Q: The target is a bacterial RiboL-PSP-HEPN domain-containing protein: MPSVSYRNWRTTRRAVLNAVEAAHATIHGTGIGRREATRQLNHGYTMLLAAEFQGFCRELHTEAIQHFVATLPATQQNIVSEEFTFNRQLDKGNATPASIGSDFGRLGLKWWAALDKLDPAAANLRRQLESLNNWRNAIAHNNFDPLVLGGTMRLRLAMVQEWRWVCNRFARLFDELMVAHLVTVTGRRPW

The starting binder is a 63-residue minibinder: MTHEDALQIMQKLQADAKQELAETEARGTGSHENNIRDELKTIIRPFGVVIAWLQREVARDRS

The predicted pose of the binder on its target:
């Protein structure tokens, strides 16, 4: 049984992303402004994908903390919960590999090292997540440096679809890794 | 899917983002809330351009 966070990724967050792609399919022809509308939709989709994945990561981190502290005496639960969330990176911005590794690492696990053992493709997926976040930053700051963006300043729908596939894969892997970790440290299966 | 269907989708997506922005603003100003507001604005603005284009296409479809 997956976490509430993963179920929301597969339901409400998925529906939002599917709606953008459905709208994208209608933008065609030679009307004035179509190229700009396509460009802006690809930019908006990138920002939305990054935001939805960051929301998933933050929800899963919080959900995991709730299960961890529930095994502690009631008088300790708030104090320990606050130690896991205080100044966490997922509250401040992007779900980058560094931010994810930092926040999830506070739960007592070298996050990316553990993911590399779970799925040998994780290193490549991590590079793709970095690419998503580089493009997210370029869009937010209107600063498109091809050296940072993999040799192009043009954002195509296929790129966003590949990043979405990466986020889908990470959402499953993060849920699975968190179950295994919480069983190890609490003796209870959390979900 | 028609241009009108896509317009309704994009208007709903933008309205949802605007609603979240308003709720975040009501909670006040912390580092977390500032980041959420900035992020939501970078979604709302490009969707506005798409909505404007779709509105013109819907009008053209009806003519």
């Amino acid at each position: 049984m997956p976490s509430v966070s993963y179920r929301n990724w597969r339901t409400t967050r998925r529906a939002v992303l599917n709606a953008v792609e459905a709208a994208h399919a209608t933008i065609h022809g030679t009307g004035i402004g179509r190229r700009e509308a396509t460009r802006q939709l690809n930019h908006g989709y990138t920002m939305l994908l990054a935001a939805e994945f960051q929301g998933f990561c933050r929800e899963l981190h919080t959900e995991a903390i709730q299960h961890f502290v529930a095994t502690l005496p009631a008088t300790q639960q708030n104090i320990v919960s606050e130690e896991f969330t205080f100044n966490r990176q997922l509250d401040k911005g992007n779900a980058t590999p560094a931010s994810i590794g930092s926040d999830f690492g506070r739960l007592g696990l070298k996050w990316w090292a553990a993911l590399d053992k779970l799925d040998p493709a994780a290193a490549n997926l991590r590079r793709q997540l970095e690419s998503l976040n580089n493009w997210r930053n370029a869009i937010a700051h209107n600063n498109f440096d091809p050296l940072v963006l993999g040799g192009t300043m043009r954002l195509r729908l296929a790129m966003v679809q590949e990043w979405r596939w990466v986020c889908n894969r990470f959402a499953r892997l993060f849920d699975e890794l968190m179950v295994a970790h919480l069983v190890t440290v609490t003796g209870r299966r959390p979900w | 899917m028609t241009h009108e269907d896509a317009l309704q989708i994009m208007q709903k997506l933008q309205a949802d983002a605007k609603q979240e922005l308003a709720e975040t603003e009501a909670r006040g100003t912390g580092s977390h809330e500032n980041n959420i507001r900035d992020e939501l604005k970078t979604i709302i603005r490009p969707f506005g351009v798409v909505i404007a284009w779709l509105q013109r296409e819907v009008a053209r479809d009806r003519s």

Where do they meet?

A: The binder's first helix lies against target A19, V20, A23 and T26. Its second runs from target D91 and R136, across a largely nonpolar stretch including L41, G44, M47 and L48, to the target loop around I27 and I32. All structures and outcomes here are computed predictions, with no experiment behind them.

Q: What does the binder substitution E39T do to the interaction?

A: It is predicted to tighten it. In the second helix, glutamate touches target A51 and forms a salt bridge with target R136. Threonine hydrogen-bonds to that arginine instead, suggesting that a short polar group suits the spot without needing a charge. This mutant becomes the running best.

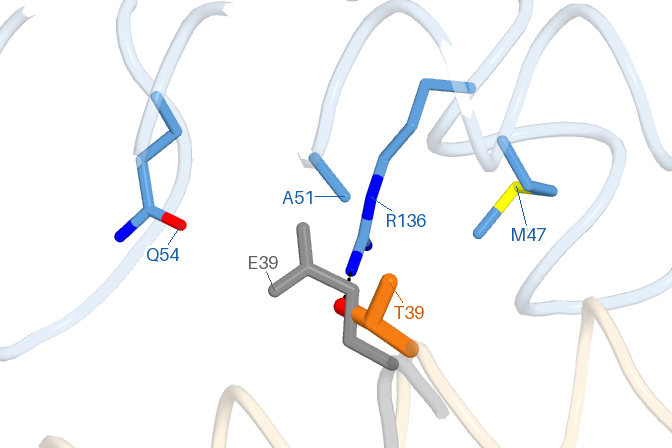
E39T, with the old side chain gray, the new one orange, and target M47, A51, Q54 and R136 blue. Dashes in these pictures mark polar contacts in a single prediction; only those that persist from model to model count as bonds in the text.

Q: Will F47M let the binder engage the target more strongly?

A: No, less strongly, by prediction. The second-helix phenylalanine rests against target L41 and G44, whereas methionine only grazes target L48. Binder T42 gains target I139, but a flexible chain probably covers this surface less well than a flat ring. F47 stays.

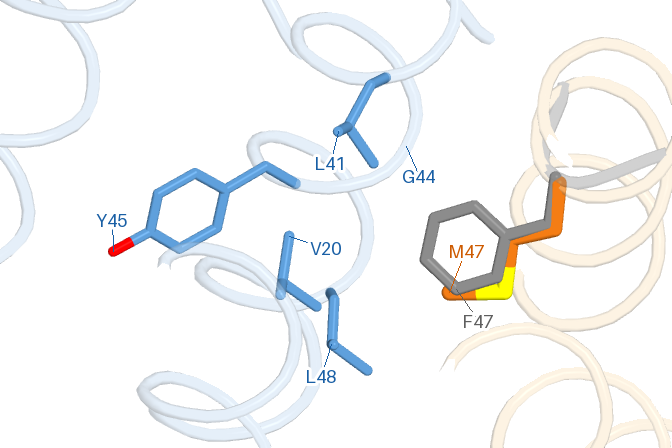
F47M beside target L41, G44 and L48.

Q: Does A6K render the binder less effective?

A: Yes, it is predicted to be far less effective. Alanine in the first helix sits against target A23 and T26. The lysine mutant cannot be placed reliably, so its contacts are unknown, though a long, charged chain may simply not fit. The running best is unchanged.

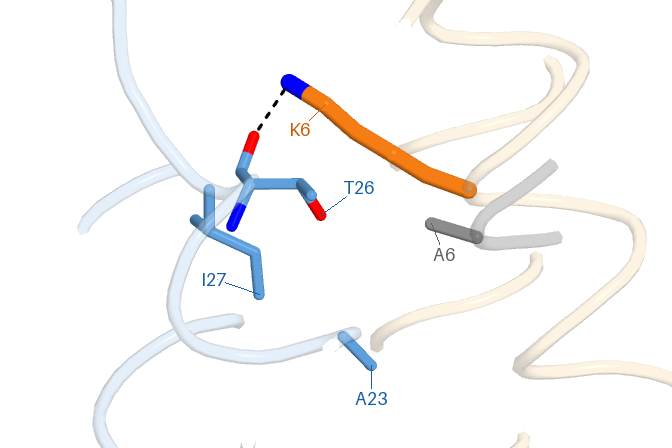
A6K near target A23, T26 and I27.

Q: What's the likely effect of I43A?

A: A large predicted loss in binding. Isoleucine, midway along the second helix, contacts target M47 and L48, and alanine retains only L48. Binder T39 and T42 pick up contacts, while binder A6 loses target A23. Removing nonpolar bulk probably leaves a central gap, and I43 is retained.

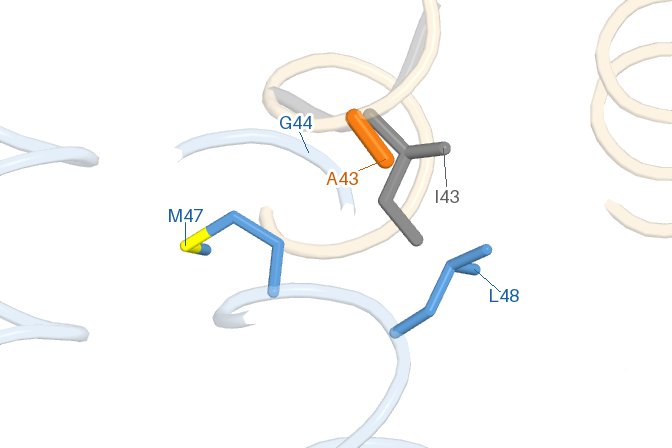
I43A facing target G44, M47 and L48.

Q: By your best estimate, does W53N strengthen, weaken or preserve binding?

A: It weakens it greatly, by the computed estimate. Late in the second helix, tryptophan lies against target I27, G33, R34 and A37 and hydrogen-bonds to the I32 backbone. Asparagine keeps only A37. Binder L54 reaches target I27, and binder E57 forms a salt bridge with target R34, though binder R60 brings a like charge near it. These gains apparently cannot replace the broad ring, so W53 stays.

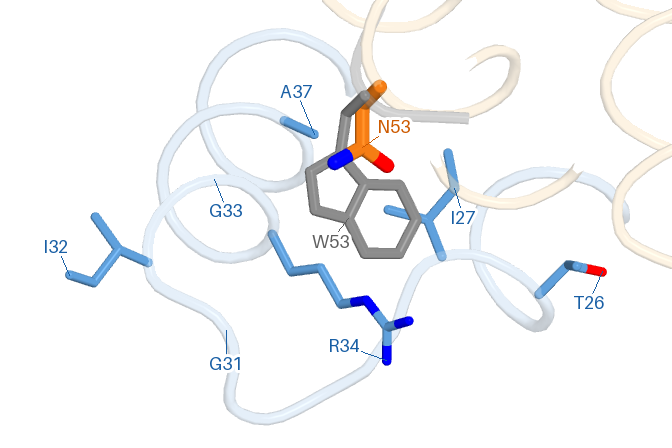
W53N among target I27, I32, G33, R34 and A37.

Q: Would you expect M1L with T42I to destabilise the complex?

A: No, predicted stability stays about the same. At the binder's N-terminus, leucine keeps methionine's contact with target T26 but loses A22. In the second helix, isoleucine meets target M47 and A140, as threonine does, so its greater hydrophobicity brings no new partner. Neither substitution is carried forward.

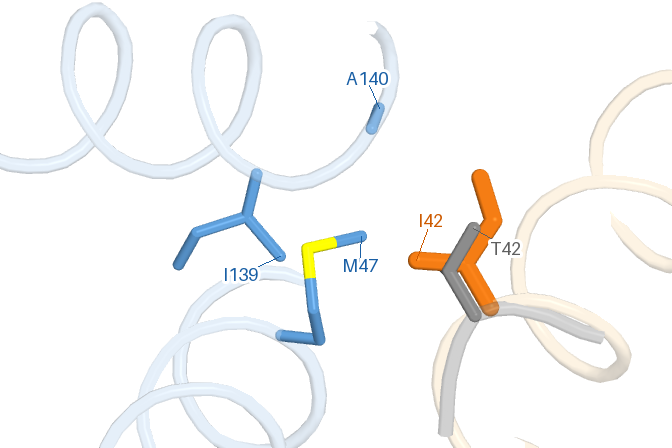
T42I beside target M47, I139 and A140.

Q: What does M10S do to the interaction?

A: It loosens it, in the prediction. Methionine extends from the first helix to target A23 and L41, while serine only brushes A23. Binder T42 and F47 gain target I139 and L48 respectively, but the lost nonpolar reach seems to matter more. The running best keeps M10.

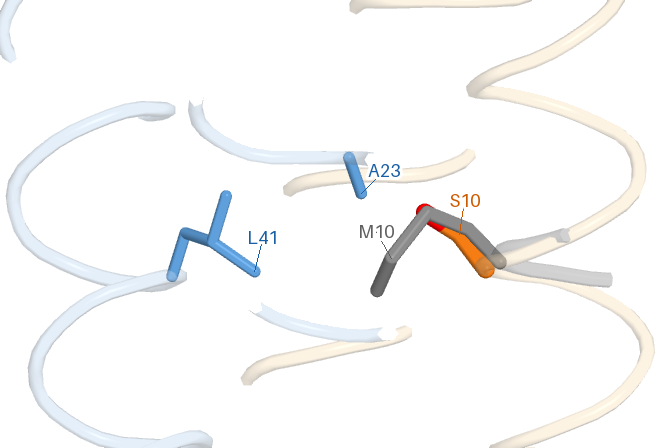
M10S with target A23 and L41.

Q: Will A6F let the binder engage more strongly?

A: No, far less strongly, as modelled. Phenylalanine keeps alanine's neighbours, target A23 and T26, and adds target A22, which binder M1 loses. Those contacts alone don't explain so large a drop; the ring may crowd a place where the helices approach closely. It is not kept.

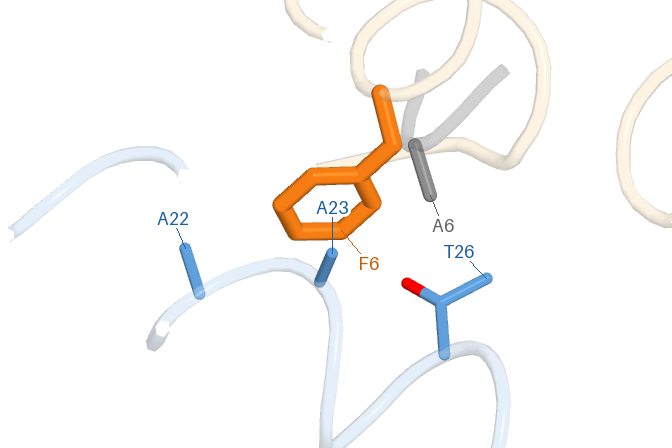
A6F against target A22, A23 and T26.

Q: Does P46K make the binder less effective?

A: No, it is predicted to be more effective. Proline touches target Q40 and G44. Lysine keeps both, adds target H43, and hydrogen-bonds to Q40 and H43. Binder T39 also gains target M47, while binder T42 loses target A140. The new polar bonds probably help, as may removing a proline from within the second helix. P46K joins E39T in the running best.

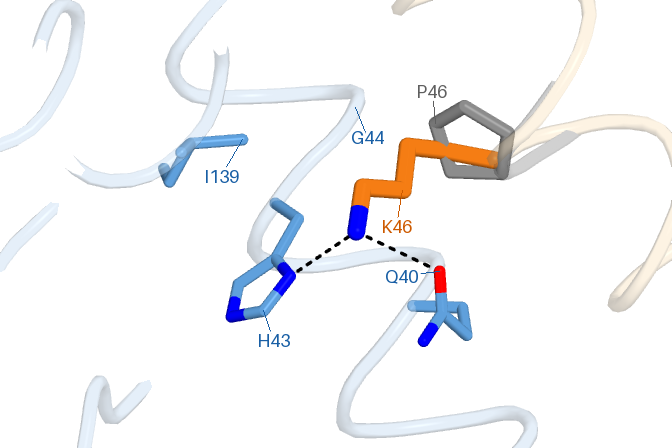
P46K beside target Q40, H43 and G44.

Q: What's the likely effect of H32Y?

A: No real change is expected. Near the start of the second helix, either ring lies against target R58 and D91, and either residue hydrogen-bonds to the D91 backbone. Tyrosine does so through its own backbone, which needs no particular side chain. Binder S31 gains target K92 without evident benefit, and H32 stays.

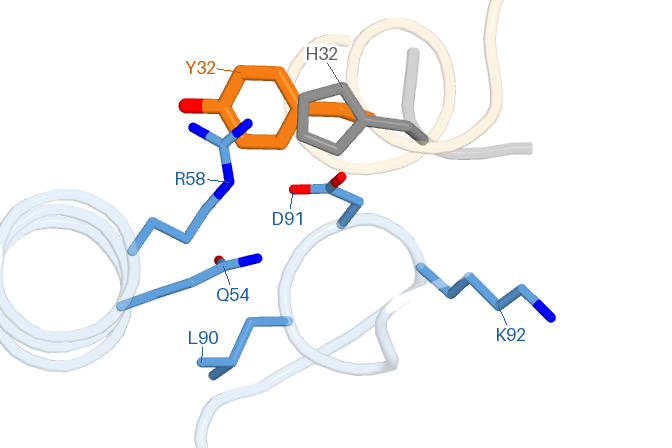
H32Y near target R58, D91 and K92.

Q: Do you estimate that F47T with W53L strengthens, weakens or preserves binding?

A: The pair is predicted to weaken it. Threonine gives up target L41 and G44 and finds no lasting partner. Leucine retains target I27, R34 and A37, but loses G33 and the bond to the I32 backbone. Other contacts shift, with binder V50 and L54 reaching target I27. Losing either aromatic ring could contribute, and neither substitution is kept.

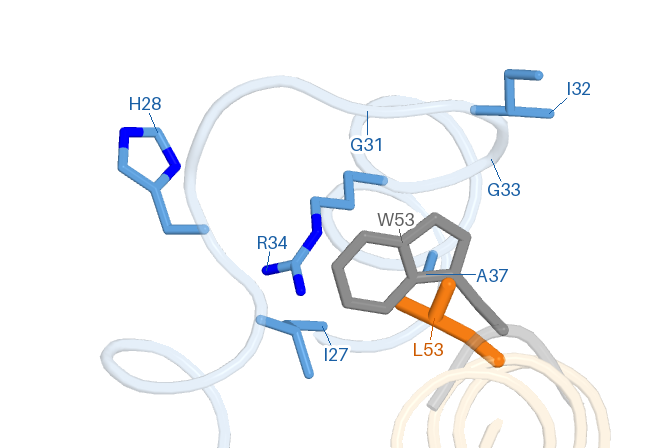
W53L among target I27, I32, G33, R34 and A37.

Q: Would you expect V50Y to destabilise the complex?

A: No, modelled stability is about the same. Valine in the second helix contacts target Q40 and L41. Tyrosine contacts target A37, T38 and L41 and hydrogen-bonds to the A23 backbone. Further contacts appear, including a bond from binder H32 to target R58, so the contacts don't explain the lack of gain. V50 stays.

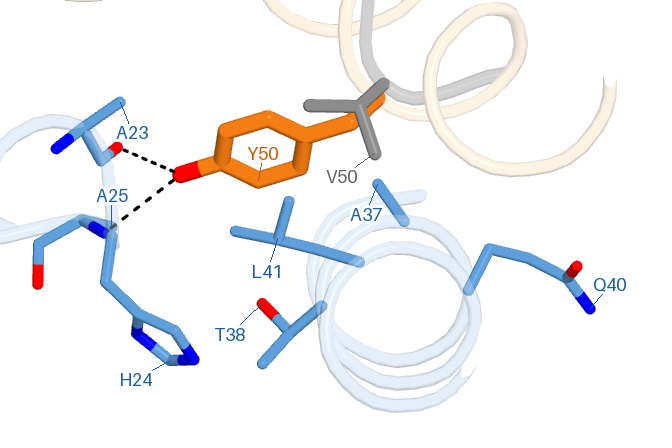
V50Y with target A23, A37, T38, Q40 and L41.

Q: What do A6G and N35W together do to the interaction?

A: They are predicted to tighten it. In the running best, N35 on the second helix touches only target G93. Tryptophan spreads across target A51, Q54, G93, N94 and R136 and hydrogen-bonds to N94. Glycine loses alanine's contact with target A23 and only skims T26, while binder M1 and H3 gain hydrogen bonds to target H28. Both the broad ring and a resettled N-terminus could help, but neither substitution is seen alone. Both enter the running best.

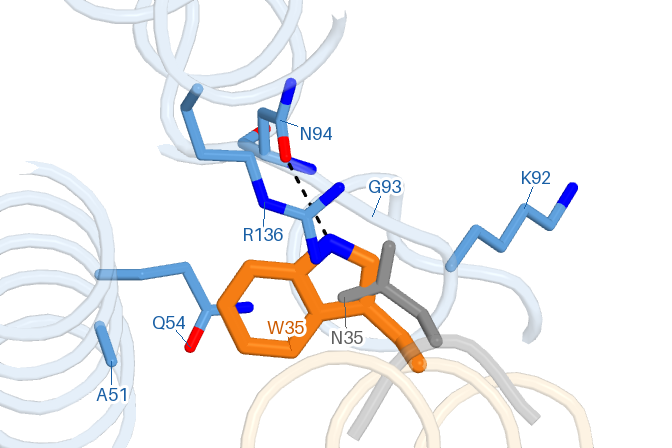
N35W among target A51, Q54, G93, N94 and R136.

Q: Will I9E with K46R let the binder engage more strongly?

A: No, about as strongly, by prediction. In the first helix, isoleucine contacts target A19, A22 and A23, while glutamate only brushes A19 and A23. Arginine keeps lysine's hydrogen bond to target Q40 and trades the one to H43 for one to the I139 backbone, but approaches the like charge of target R39. Gains and losses may cancel, or all may be small. The running best stands.

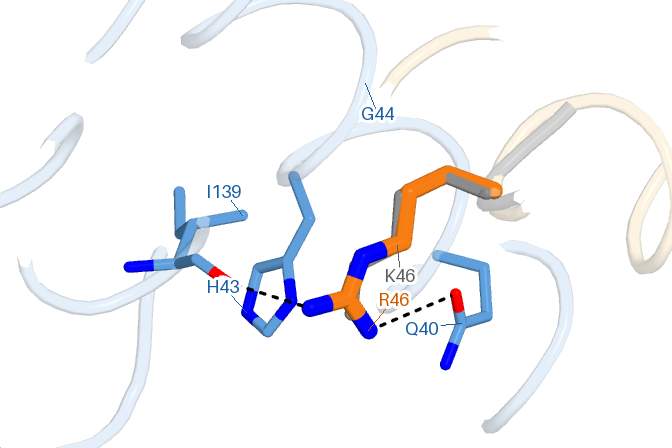
K46R beside target Q40, H43, G44 and I139.

Q: Does T42I with R60K render the binder less effective?

A: No, it is expected to be about equally effective. Isoleucine adds target A140 to threonine's contact with M47, while binder S31 and T39 lose target K92 and M47 respectively. At the far end of the second helix, arginine grazes target T30 and G31, and lysine only G31, suggesting a peripheral position. Neither is adopted.

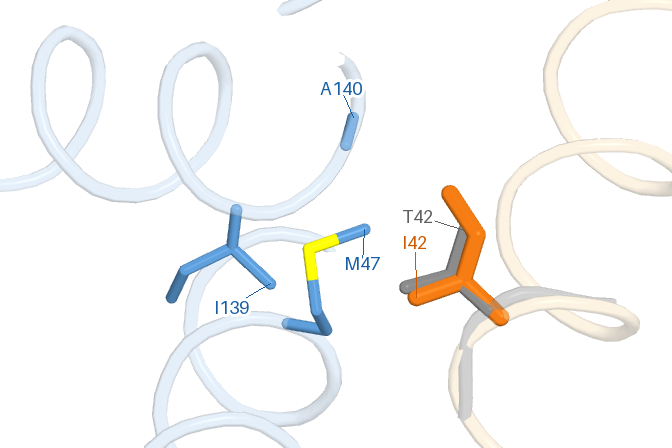
T42I facing target M47, I139 and A140.

Q: What's the likely effect of M10R?

A: A large loss in predicted binding. Arginine reaches target A23 and L41 as methionine does, but binder I9 loses target A22 and A23, and binder F47 loses target L41. A charge in this nonpolar patch plausibly disturbs the surrounding fit. M10 stays.

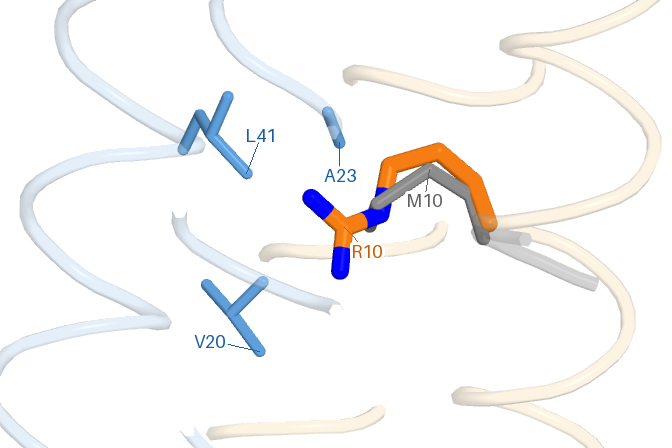
M10R near target V20, A23 and L41.

Q: What is your estimate for V50M: stronger, weaker or preserved binding?

A: Preserved, by the computed estimate. Methionine keeps target L41 and exchanges Q40 for I27 and A37. Binder V49 gains target A37, but binder M1, S31 and L54 lose contacts with target H28, K92 and I27 respectively. The position seems to accept larger side chains without rewarding them, and V50 remains.

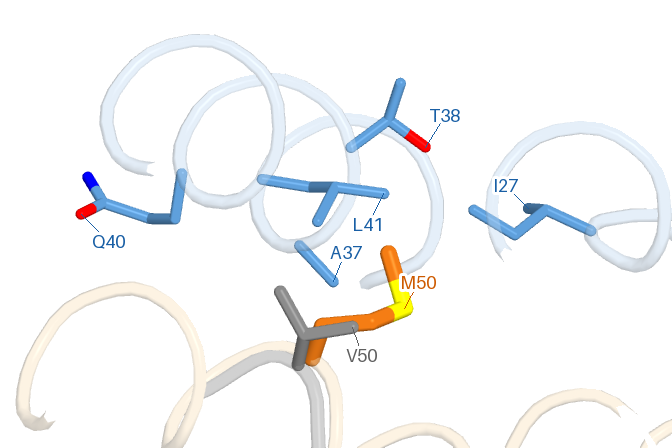
V50M with target I27, A37, Q40 and L41.

Q: Which design is best overall?

A: The mutant carrying A6G, N35W, E39T and P46K, which has a confidently modelled interface and is predicted to bind far better than the start: MTHEDGLQIMQKLQADAKQELAETEARGTGSHENWIRDTLKTIIRKFGVVIAWLQREVARDRS

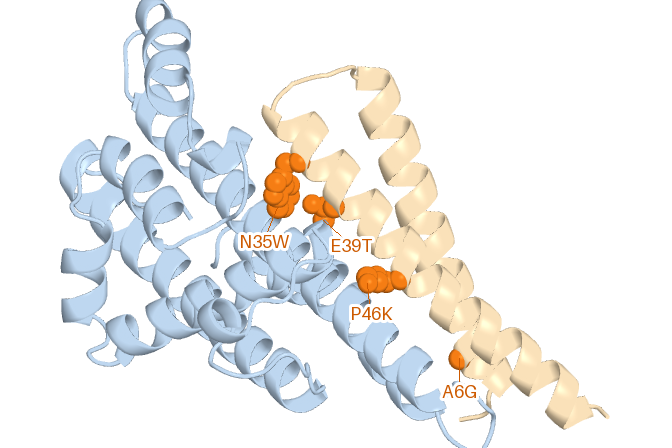
The final complex, with the target pale blue, the binder pale orange, and side chains that differ from the start as orange spheres.

Q: What does this target want from a binder?

A: The predictions favor a nonpolar core, with binder M10 against target A23 and L41, binder I43 against target M47 and L48, and the ring of binder F47 over target L41 and G44. At one end, they favor tryptophan at binder position 53 against the target loop around I32. At the other, they favor tryptophan at binder position 35, though only its pairing with glycine at 6 is assessed.

Polar groups are favored where they find partners, as binder T39 does with target R136 and binder K46 with target Q40 and H43. Binder positions 32, 42 and 50 appear tolerant of the alternatives tried, so an extra contact is not necessarily a gain. The predictions argue against bulk at binder position 6, a small polar or positively charged residue at 10, shrinking 43, and giving up the aromatic rings at 47 and 53.